Interviewer: The target is an acylphosphatase-like domain-containing protein from unclassified Bacteroidota: MSMKKLPSPASFTNTRDHVRINLSGAFSPNVNILFEVYRKAIDLQLRGSVKKQAENQTQILIEGNSGDIESFMKWITILTEKQEKSIKVEKPEVWINYQDFRIINSIK

The starting binder is a nanobody: QVQLVESGGGLVRTGGSLRLSCAASGSDVRIVMAKWYRQAPGLQREWIATIFIKGFASYASSVEGRFTGSRENEETVYLYLNNLEPEDTAVYYCEVYLAKDRRDYWGQGTQVTVSS

Structure prediction before any mutation:
Amino acid sequence: MSMKKLPSPASFTNTRDHVRINLSGAFSPNVNILFEVYRKAIDLQLRGSVKKQAENQTQILIEGNSGDIESFMKWITILTEKQEKSIKVEKPEVWINYQDFRIINSIK
Amino acid sequence: QVQLVESGGGLVRTGGSLRLSCAASGSDVRIVMAKWYRQAPGLQREWIATIFIKGFASYASSVEGRFTGSRENEETVYLYLNNLEPEDTAVYYCEVYLAKDRRDYWGQGTQVTVSS
């Protein structure tokens, strides 16, 4: 039998998950990181937020299906690779239970 | 031409430990995310761990506290198996997602056998 390209995740459960992603470093002028994150999150039906914490620091919070979060993680890691960004991923202790995905541009 | 090699399996006694290795080779192989699965005879394949190369790992409840994922570099990840039990006997598979290819790859698996 030929080797499988991808295993069937028959015992894998689809669960809700949440992650915090911190990006450090400046993006090129042609990249609107807040909008790019917003659009990707909407496409993947994720909830959460994205904001600038400082000049060269962006924080992303996402909640949703674990598979969709994995897709987001794959995307953001590749996106930041081309932009000379540092990325940190954490699992927050507390669920916020966002109702949508939003860009936070100013006061918390 | 990406090749993925799992290694580190073998025969150990109950309570023993092993370190499984998953190494990608080829041009420009940078792991973004790795997953470990296992399949015992007659059972369906079971997810056991996910390792983000630039983050943390998460585990199935059946192995949490006993198994630990880590990375050596962008081309190699490990799974440390501790306090092994006969029920951990299975073929262990690594799946990796590579940055350049944007594709998932699987290895052939490595056999872990835990004796009483």
């Amino acid at each position: 039998m030929s080797m499988k390209k991808l295993p069937s995740p028959a015992s894998f459960t689809n669960t809700r998950d949440h992650v915090r992603i911190n990006l450090s470093g400046a993006f090129s002028p042609n990249v609107n990181i807040l909008f790019e994150v917003y659009r990707k999150a909407i496409d993947l039906q994720l909830r959460g937020s994205v904001k600038k914490q400082a000049e060269n620091q962006t924080q992303i919070l996402i909640e949703g299906n674990s598979g969709d979060i994995e897709s987001f993680m794959k995307w953001i890691t590749i996106l930041t690779e081309k932009q000379e960004k540092s990325i940190k991923v954490e699992k927050p202790e507390v669920w916020i239970n966002y109702q949508d995905f939003r860009i936070i541009n100013s006061i918390k | 031409q990406v090749q993925l090699v799992e290694s580190g399996g073998g025969l150990v006694r109950t309570g023993g430990s092993l370190r499984l290795s998953c190494a990608a080779s080829g041009s420009d192989v940078r792991i973004v995310m790795a997953k470990w699965y296992r399949q015992a005879p007659g059972l369906q394949r079971e997810w056991i761990a996910t390792i983000f190369i630039k983050g943390f790992a998460s585990y199935a409840s059946s192995v949490e506290g006993r198994f630990t994922g880590s990375r050596e570099n962008e081309e190699t990840v490990y799974l440390y198996l501790n306090n092994l039990e006969p029920e951990d006997t299975a073929v262990y598979y690594c799946e990796v997602y590579l940055a350049k290819d944007r594709r998932d790859y699987w290895g052939q698996g490595t056999q872990v056998t835990v004796s009483s």

How does it sit?

Designer: The structures are modelled, so every effect on binding is a prediction, not a measurement. Numbering is sequential along each chain.

CDR1 and CDR3 lie against a target helix. Binder Arg30, Lys35 and Asp104 form salt bridges with its Glu81, Glu70 and Lys74, respectively, while binder Val32, Met33, Tyr97 and Arg102 rest along it. In CDR2, Phe52 meets target Met73, Lys54 touches target Ile87, and Phe56 covers target Val89 and Lys91. Framework residues Arg45, Trp47 and Trp106 hold the target's N-terminal stretch.

Interviewer: Evaluate Y97F: better binder, worse binder, or equivalent?

Designer: Equivalent, by prediction, so the start remains the running best. The pose shifts, but the CDR3 ring still lies against target Lys74 and Ile78, suggesting its hydroxyl is dispensable.

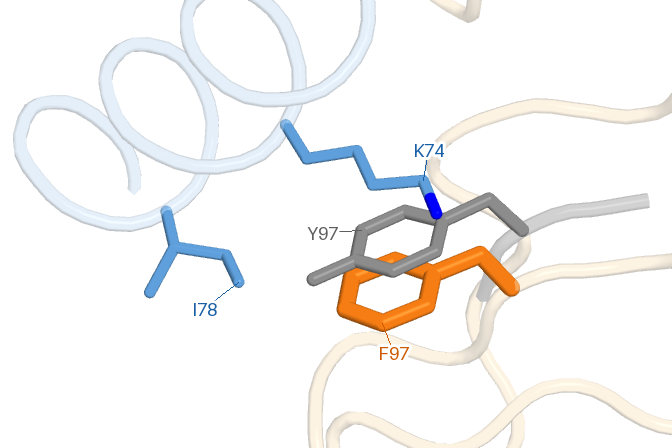
Y97F beside target Lys74 and Ile78, with the old side chain gray, the new one orange and target residues blue. Each close-up shows one of several predicted models, with close polar atoms joined by dashes; some don't hold up in repeat predictions, and the text doesn't count them.

Interviewer: Would you expect K35L, F52L, K54L and F56M together to help this binder engage the target?

Designer: No, they should greatly hinder engagement, and no reliable pose emerges. Leucine cannot keep binder Lys35's salt bridge to target Glu70, and CDR2 gives up both aromatic rings. Any of these changes could be responsible.

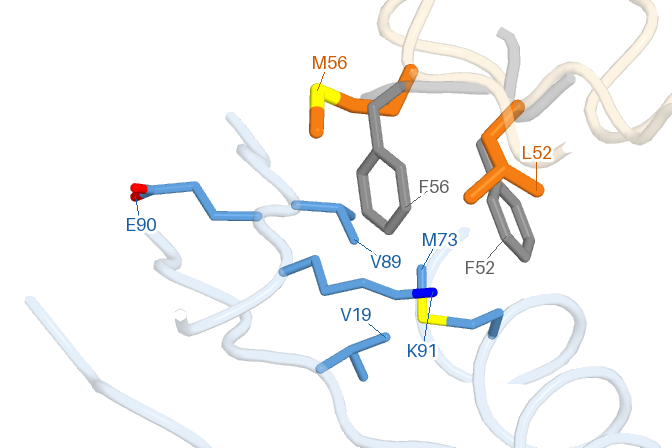
F56M and F52L, overlaid on the earlier pose, near target Val19, Met73, Val89 and Lys91.

Interviewer: Does E95D with Y97R improve binding, or is it a liability?

Designer: It's a major predicted liability, leaving the placement uncertain. Binder Glu95 has no steady target contact to lose. Arginine at 97 would bring positive charge beside target Lys74, a plausible cause, though this round doesn't isolate it.

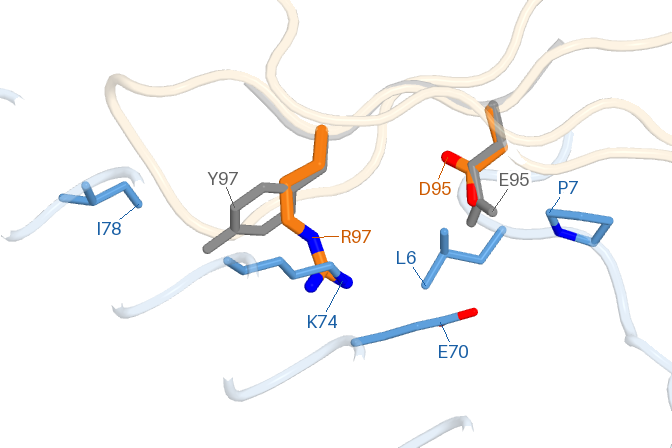
Y97R and E95D, overlaid on the earlier pose, near target Leu6, Pro7, Glu70, Lys74 and Ile78.

Interviewer: How's binding affected by V32I, K54E, G55K and Y97F?

Designer: Negatively, in the prediction, with no dependable pose. Y97F is neutral alone, so suspicion falls on the extra bulk beside target Thr77, or on CDR2's rearranged charges near target Ile87.

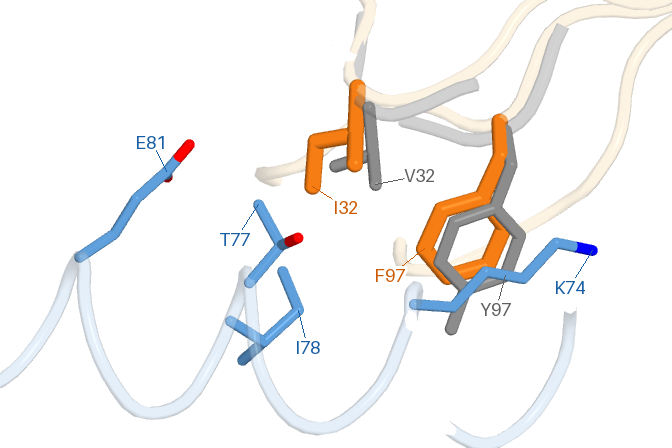
V32I and Y97F with target Lys74, Thr77, Ile78 and Glu81.

Interviewer: Is binding impaired by R102Y?

Designer: Yes, predicted binding is severely impaired. Arg102 in CDR3 leans on target Ile78, and a rigid ring may not fit where that flexible chain does. Without a trustworthy new pose, that remains an inference.

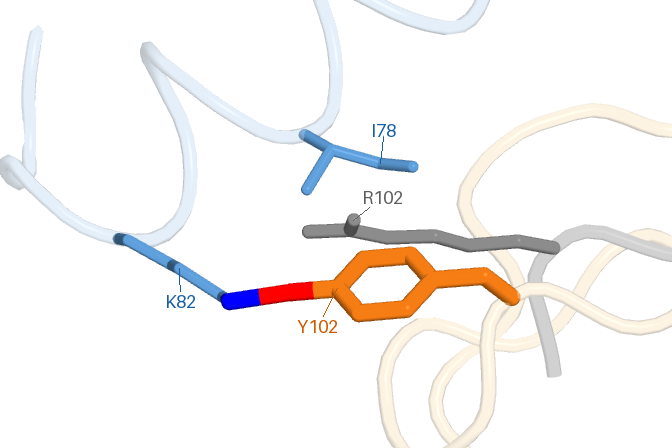
R102Y with target Ile78 and Lys82.

Interviewer: Evaluate R30N: better, worse, or equivalent?

Designer: Equivalent, as modelled, and not carried forward. The shorter, neutral asparagine only grazes target Glu81. The pose shifts, and binder Asp104 also loses its bridge to target Lys74, so neither salt bridge seems essential here.

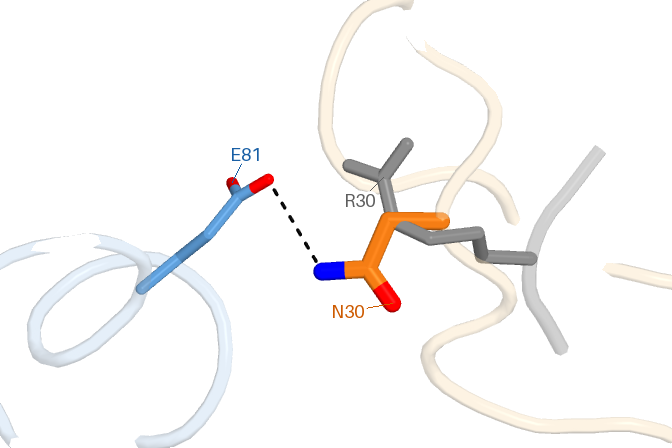
R30N with target Glu81.

Interviewer: Would you expect G55D with F56L to help engagement?

Designer: No, they should hinder it, and the pose is unresolved. Binder Gly55 makes no steady contact, but replacing it restricts the backbone. Leucine might also cover target Val89 and Lys91 less well than phenylalanine.

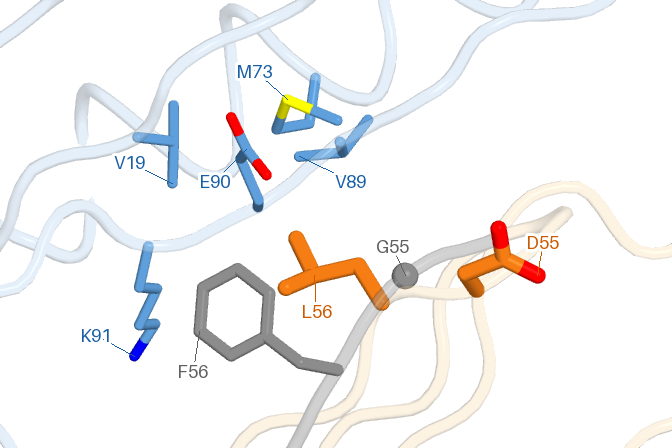
F56L and G55D with target Val19, Met73, Val89, Glu90 and Lys91.

Interviewer: Does Y97N improve binding, or is it a liability?

Designer: It's a large predicted liability, with no convincing placement. Small, polar asparagine probably cannot replace a ring spread over target Lys74 and Ile78, whereas phenylalanine can.

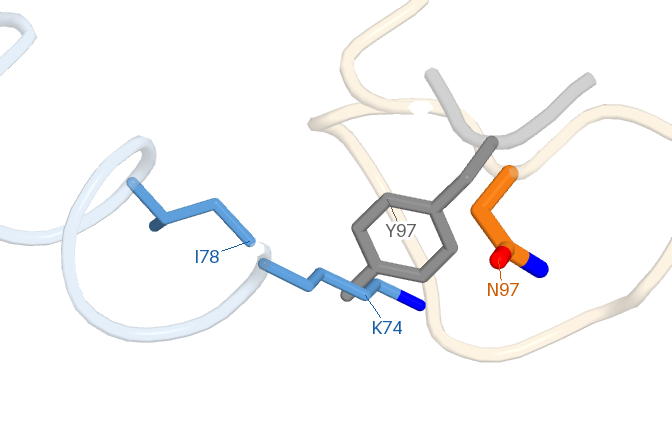
Y97N with target Lys74 and Ile78.

Interviewer: How's binding affected by F52Y with D101T?

Designer: Positively, by prediction, and this becomes the running best. Binder Tyr52 keeps the contact with target Met73, while Thr101, like the aspartate before it, has no steady partner. Elsewhere, binder Arg45 gains a hydrogen bond to target Pro7's backbone, and binder Lys35 and Ile53 settle against target Glu70 and Ile87, respectively. The interface may seat better overall, but neither change earns sole credit.

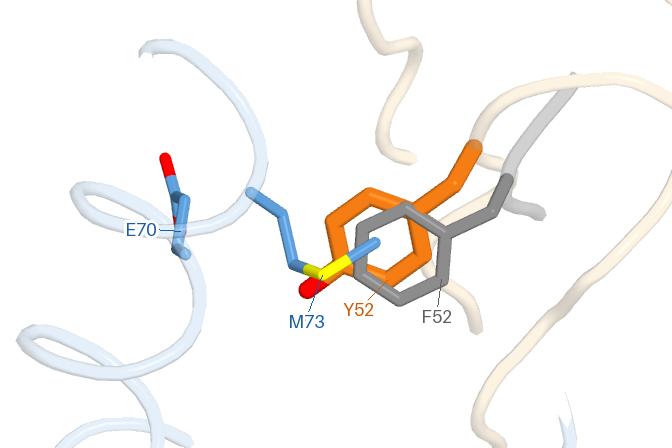
F52Y with target Glu70 and Met73.

Interviewer: Is binding impaired by D104P?

Designer: Yes, badly, in the prediction, and the pose becomes uncertain. Proline removes the charge that pairs with target Lys74 and may also distort CDR3's backbone.

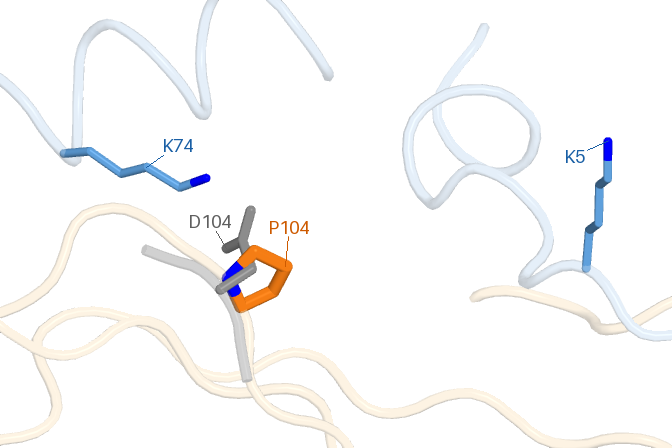
D104P with target Lys5 and Lys74.

Interviewer: Evaluate D104W: better, worse, or equivalent?

Designer: A far worse predicted binder, again without a reliable pose. Bulky tryptophan cannot form the salt bridge to target Lys74 either. Since the R30N variant tolerates losing that bridge, aspartate's small size or effect on loop shape probably matters too.

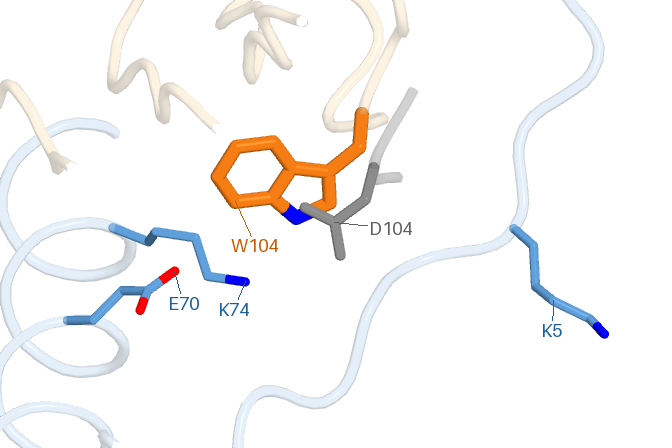
D104W with target Lys5, Glu70 and Lys74.

Interviewer: Would you expect Y52R with F56Y to help engagement?

Designer: No, they should hinder it greatly. Binder Arg52 still reaches target Met73, but the pose shifts, and Tyr56 keeps target Val89 and Lys91 while losing Val19 and Glu90, which phenylalanine touches in the running best. The framework loses hydrogen bonds to target Pro7 and Ser11, and binder Lys35 leaves target Phe12. Binder Trp106 gaining contact with target Leu6 apparently doesn't compensate.

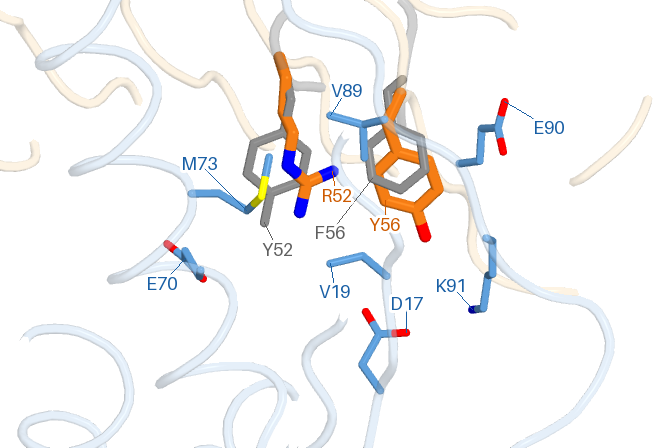
F56Y and Y52R with target Asp17, Val19, Met73, Val89, Glu90 and Lys91.

Interviewer: Does combining Y52S, F56I, S58N and R102Y improve binding, or is it a liability?

Designer: It's a severe computed liability, with no clear pose. It removes both CDR2 rings and alters binder Ser58, which hydrogen-bonds to target Asp17. R102Y is already damaging alone, even though it removes a positive charge near target Lys82, so the other changes can't be judged separately.

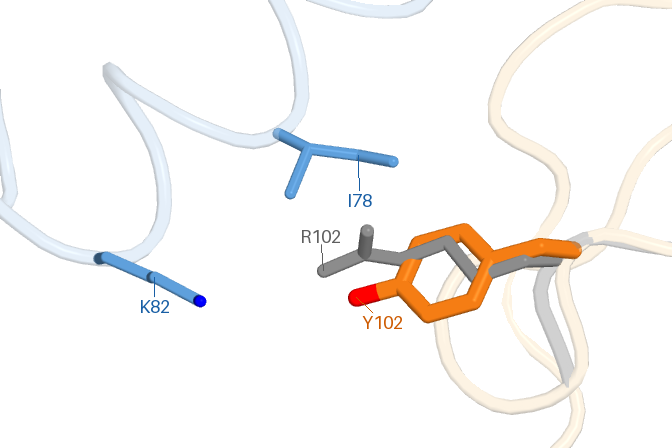
R102Y, overlaid on the earlier pose, with target Ile78 and Lys82.

Interviewer: How's binding affected by F56M alone?

Designer: Positively, as modelled, giving a new running best. Methionine touches the same target residues, Val19, Val89, Glu90 and Lys91. Its flexibility may let other residues settle: binder Tyr52 gains a hydrogen bond to target Asp17, and binder Met33 and Trp47 close against target Met73 and Ser11, respectively. F56M also appears in the second round, so a losing combination can contain a useful change.

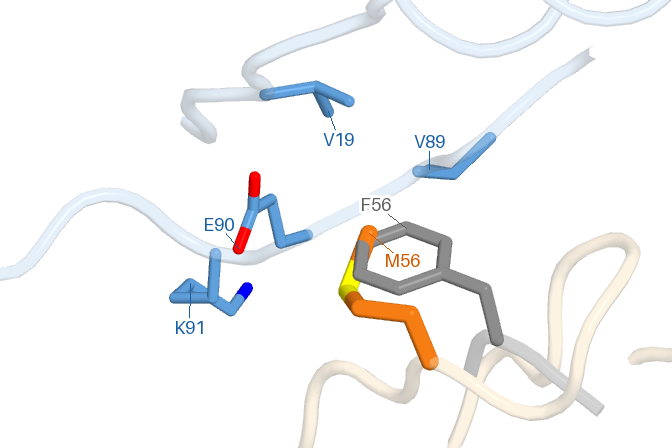
F56M with target Val19, Val89, Glu90 and Lys91.

Interviewer: Is binding impaired by Y97F on this running best?

Designer: No, predicted binding is preserved, though the change isn't kept. Either ring rests on target Lys74, and binder Tyr105 loses contact with target Met1 at no evident cost.

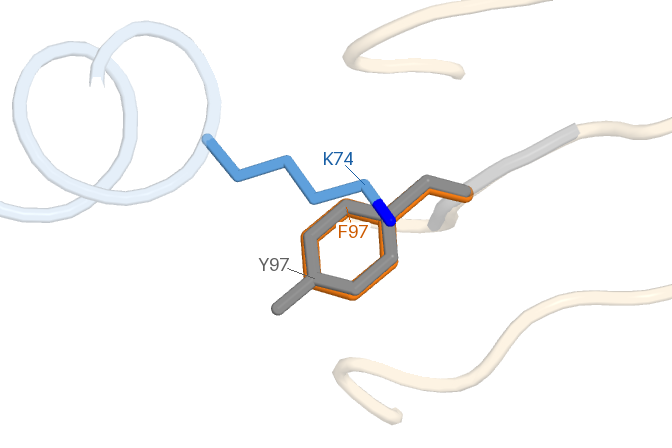
Y97F with target Lys74.

Interviewer: Evaluate I53T, G55D, A57L and Y97F together: better, worse, or equivalent?

Designer: A better predicted binder, and all four enter the running best. Binder Thr53 gives up isoleucine's contact with target Ile87 but stays against Val89 and hydrogen-bonds to its backbone. Binder Asp55, unlike glycine, touches target Glu90 and pairs backbone to backbone with Lys91. Binder position 57 still only brushes Lys91, and Phe97 stays on target Lys74.

The new backbone bonds plausibly outweigh the losses, which include binder Tyr52's bond to target Asp17, but no single change can claim the gain.

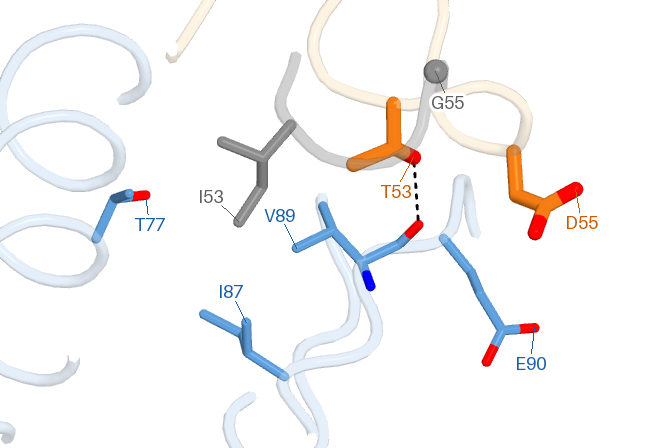
I53T and G55D with target Thr77, Ile87, Val89 and Glu90.

Interviewer: Would you expect M56H to help engagement?

Designer: Yes, it should help, and it becomes the running best. Histidine keeps methionine's contacts with target Val19, Val89, Glu90 and Lys91, and adds a hydrogen bond to target His18's backbone. A compact, polar ring seems to suit this spot, although binder Trp47 loses touch with target Thr15.

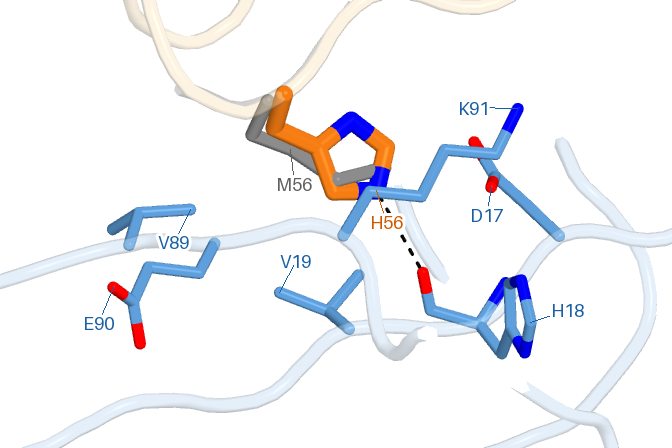
M56H with target Asp17, His18, Val19, Val89, Glu90 and Lys91.

Interviewer: Which design is best overall?

Designer: The one carrying F52Y, I53T, G55D, F56H, A57L, Y97F and D101T. It is predicted to bind far better than the start, with a confidently modelled interface: QVQLVESGGGLVRTGGSLRLSCAASGSDVRIVMAKWYRQAPGLQREWIATIYTKDHLSYASSVEGRFTGSRENEETVYLYLNNLEPEDTAVYYCEVFLAKTRRDYWGQGTQVTVSS

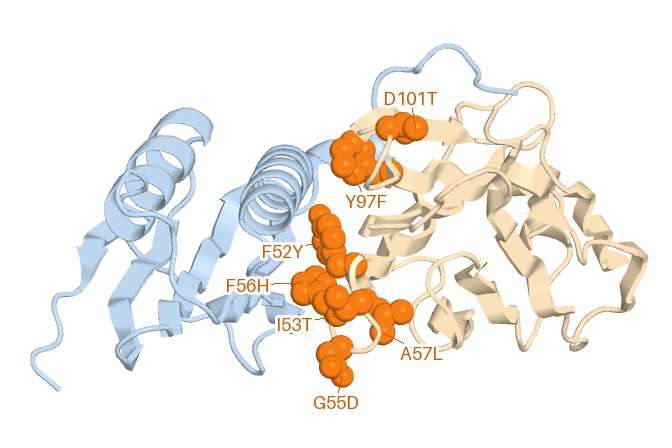
The whole final complex, with the target pale blue, the binder pale orange and side chains that differ from the start as orange spheres.

Interviewer: What does this target want from a binder?

Designer: Along the target helix, the predictions favor aromatic rings at binder positions 52 and 97, against target Met73 and Lys74. They favor keeping binder Arg102 on target Ile78, and the small, acidic Asp104, which ends up bridging target Lys5 and Lys74. Binder Lys35 retains its salt bridge to target Glu70, and framework Arg45, Trp47 and Trp106 hold the N-terminal stretch, though none of these four is changed alone.

At the target's strands, they favor a CDR2 that combines close packing with hydrogen bonds to the backbone: histidine at 56, ahead of methionine and phenylalanine, with Thr53 and Asp55 supported only as part of a group.

They disfavor asparagine at binder position 97, tyrosine at 102, and proline or tryptophan at 104. Combinations that remove the ring at 52 also fare poorly, whereas binder Arg30's charge and the hydroxyl at 97 appear optional.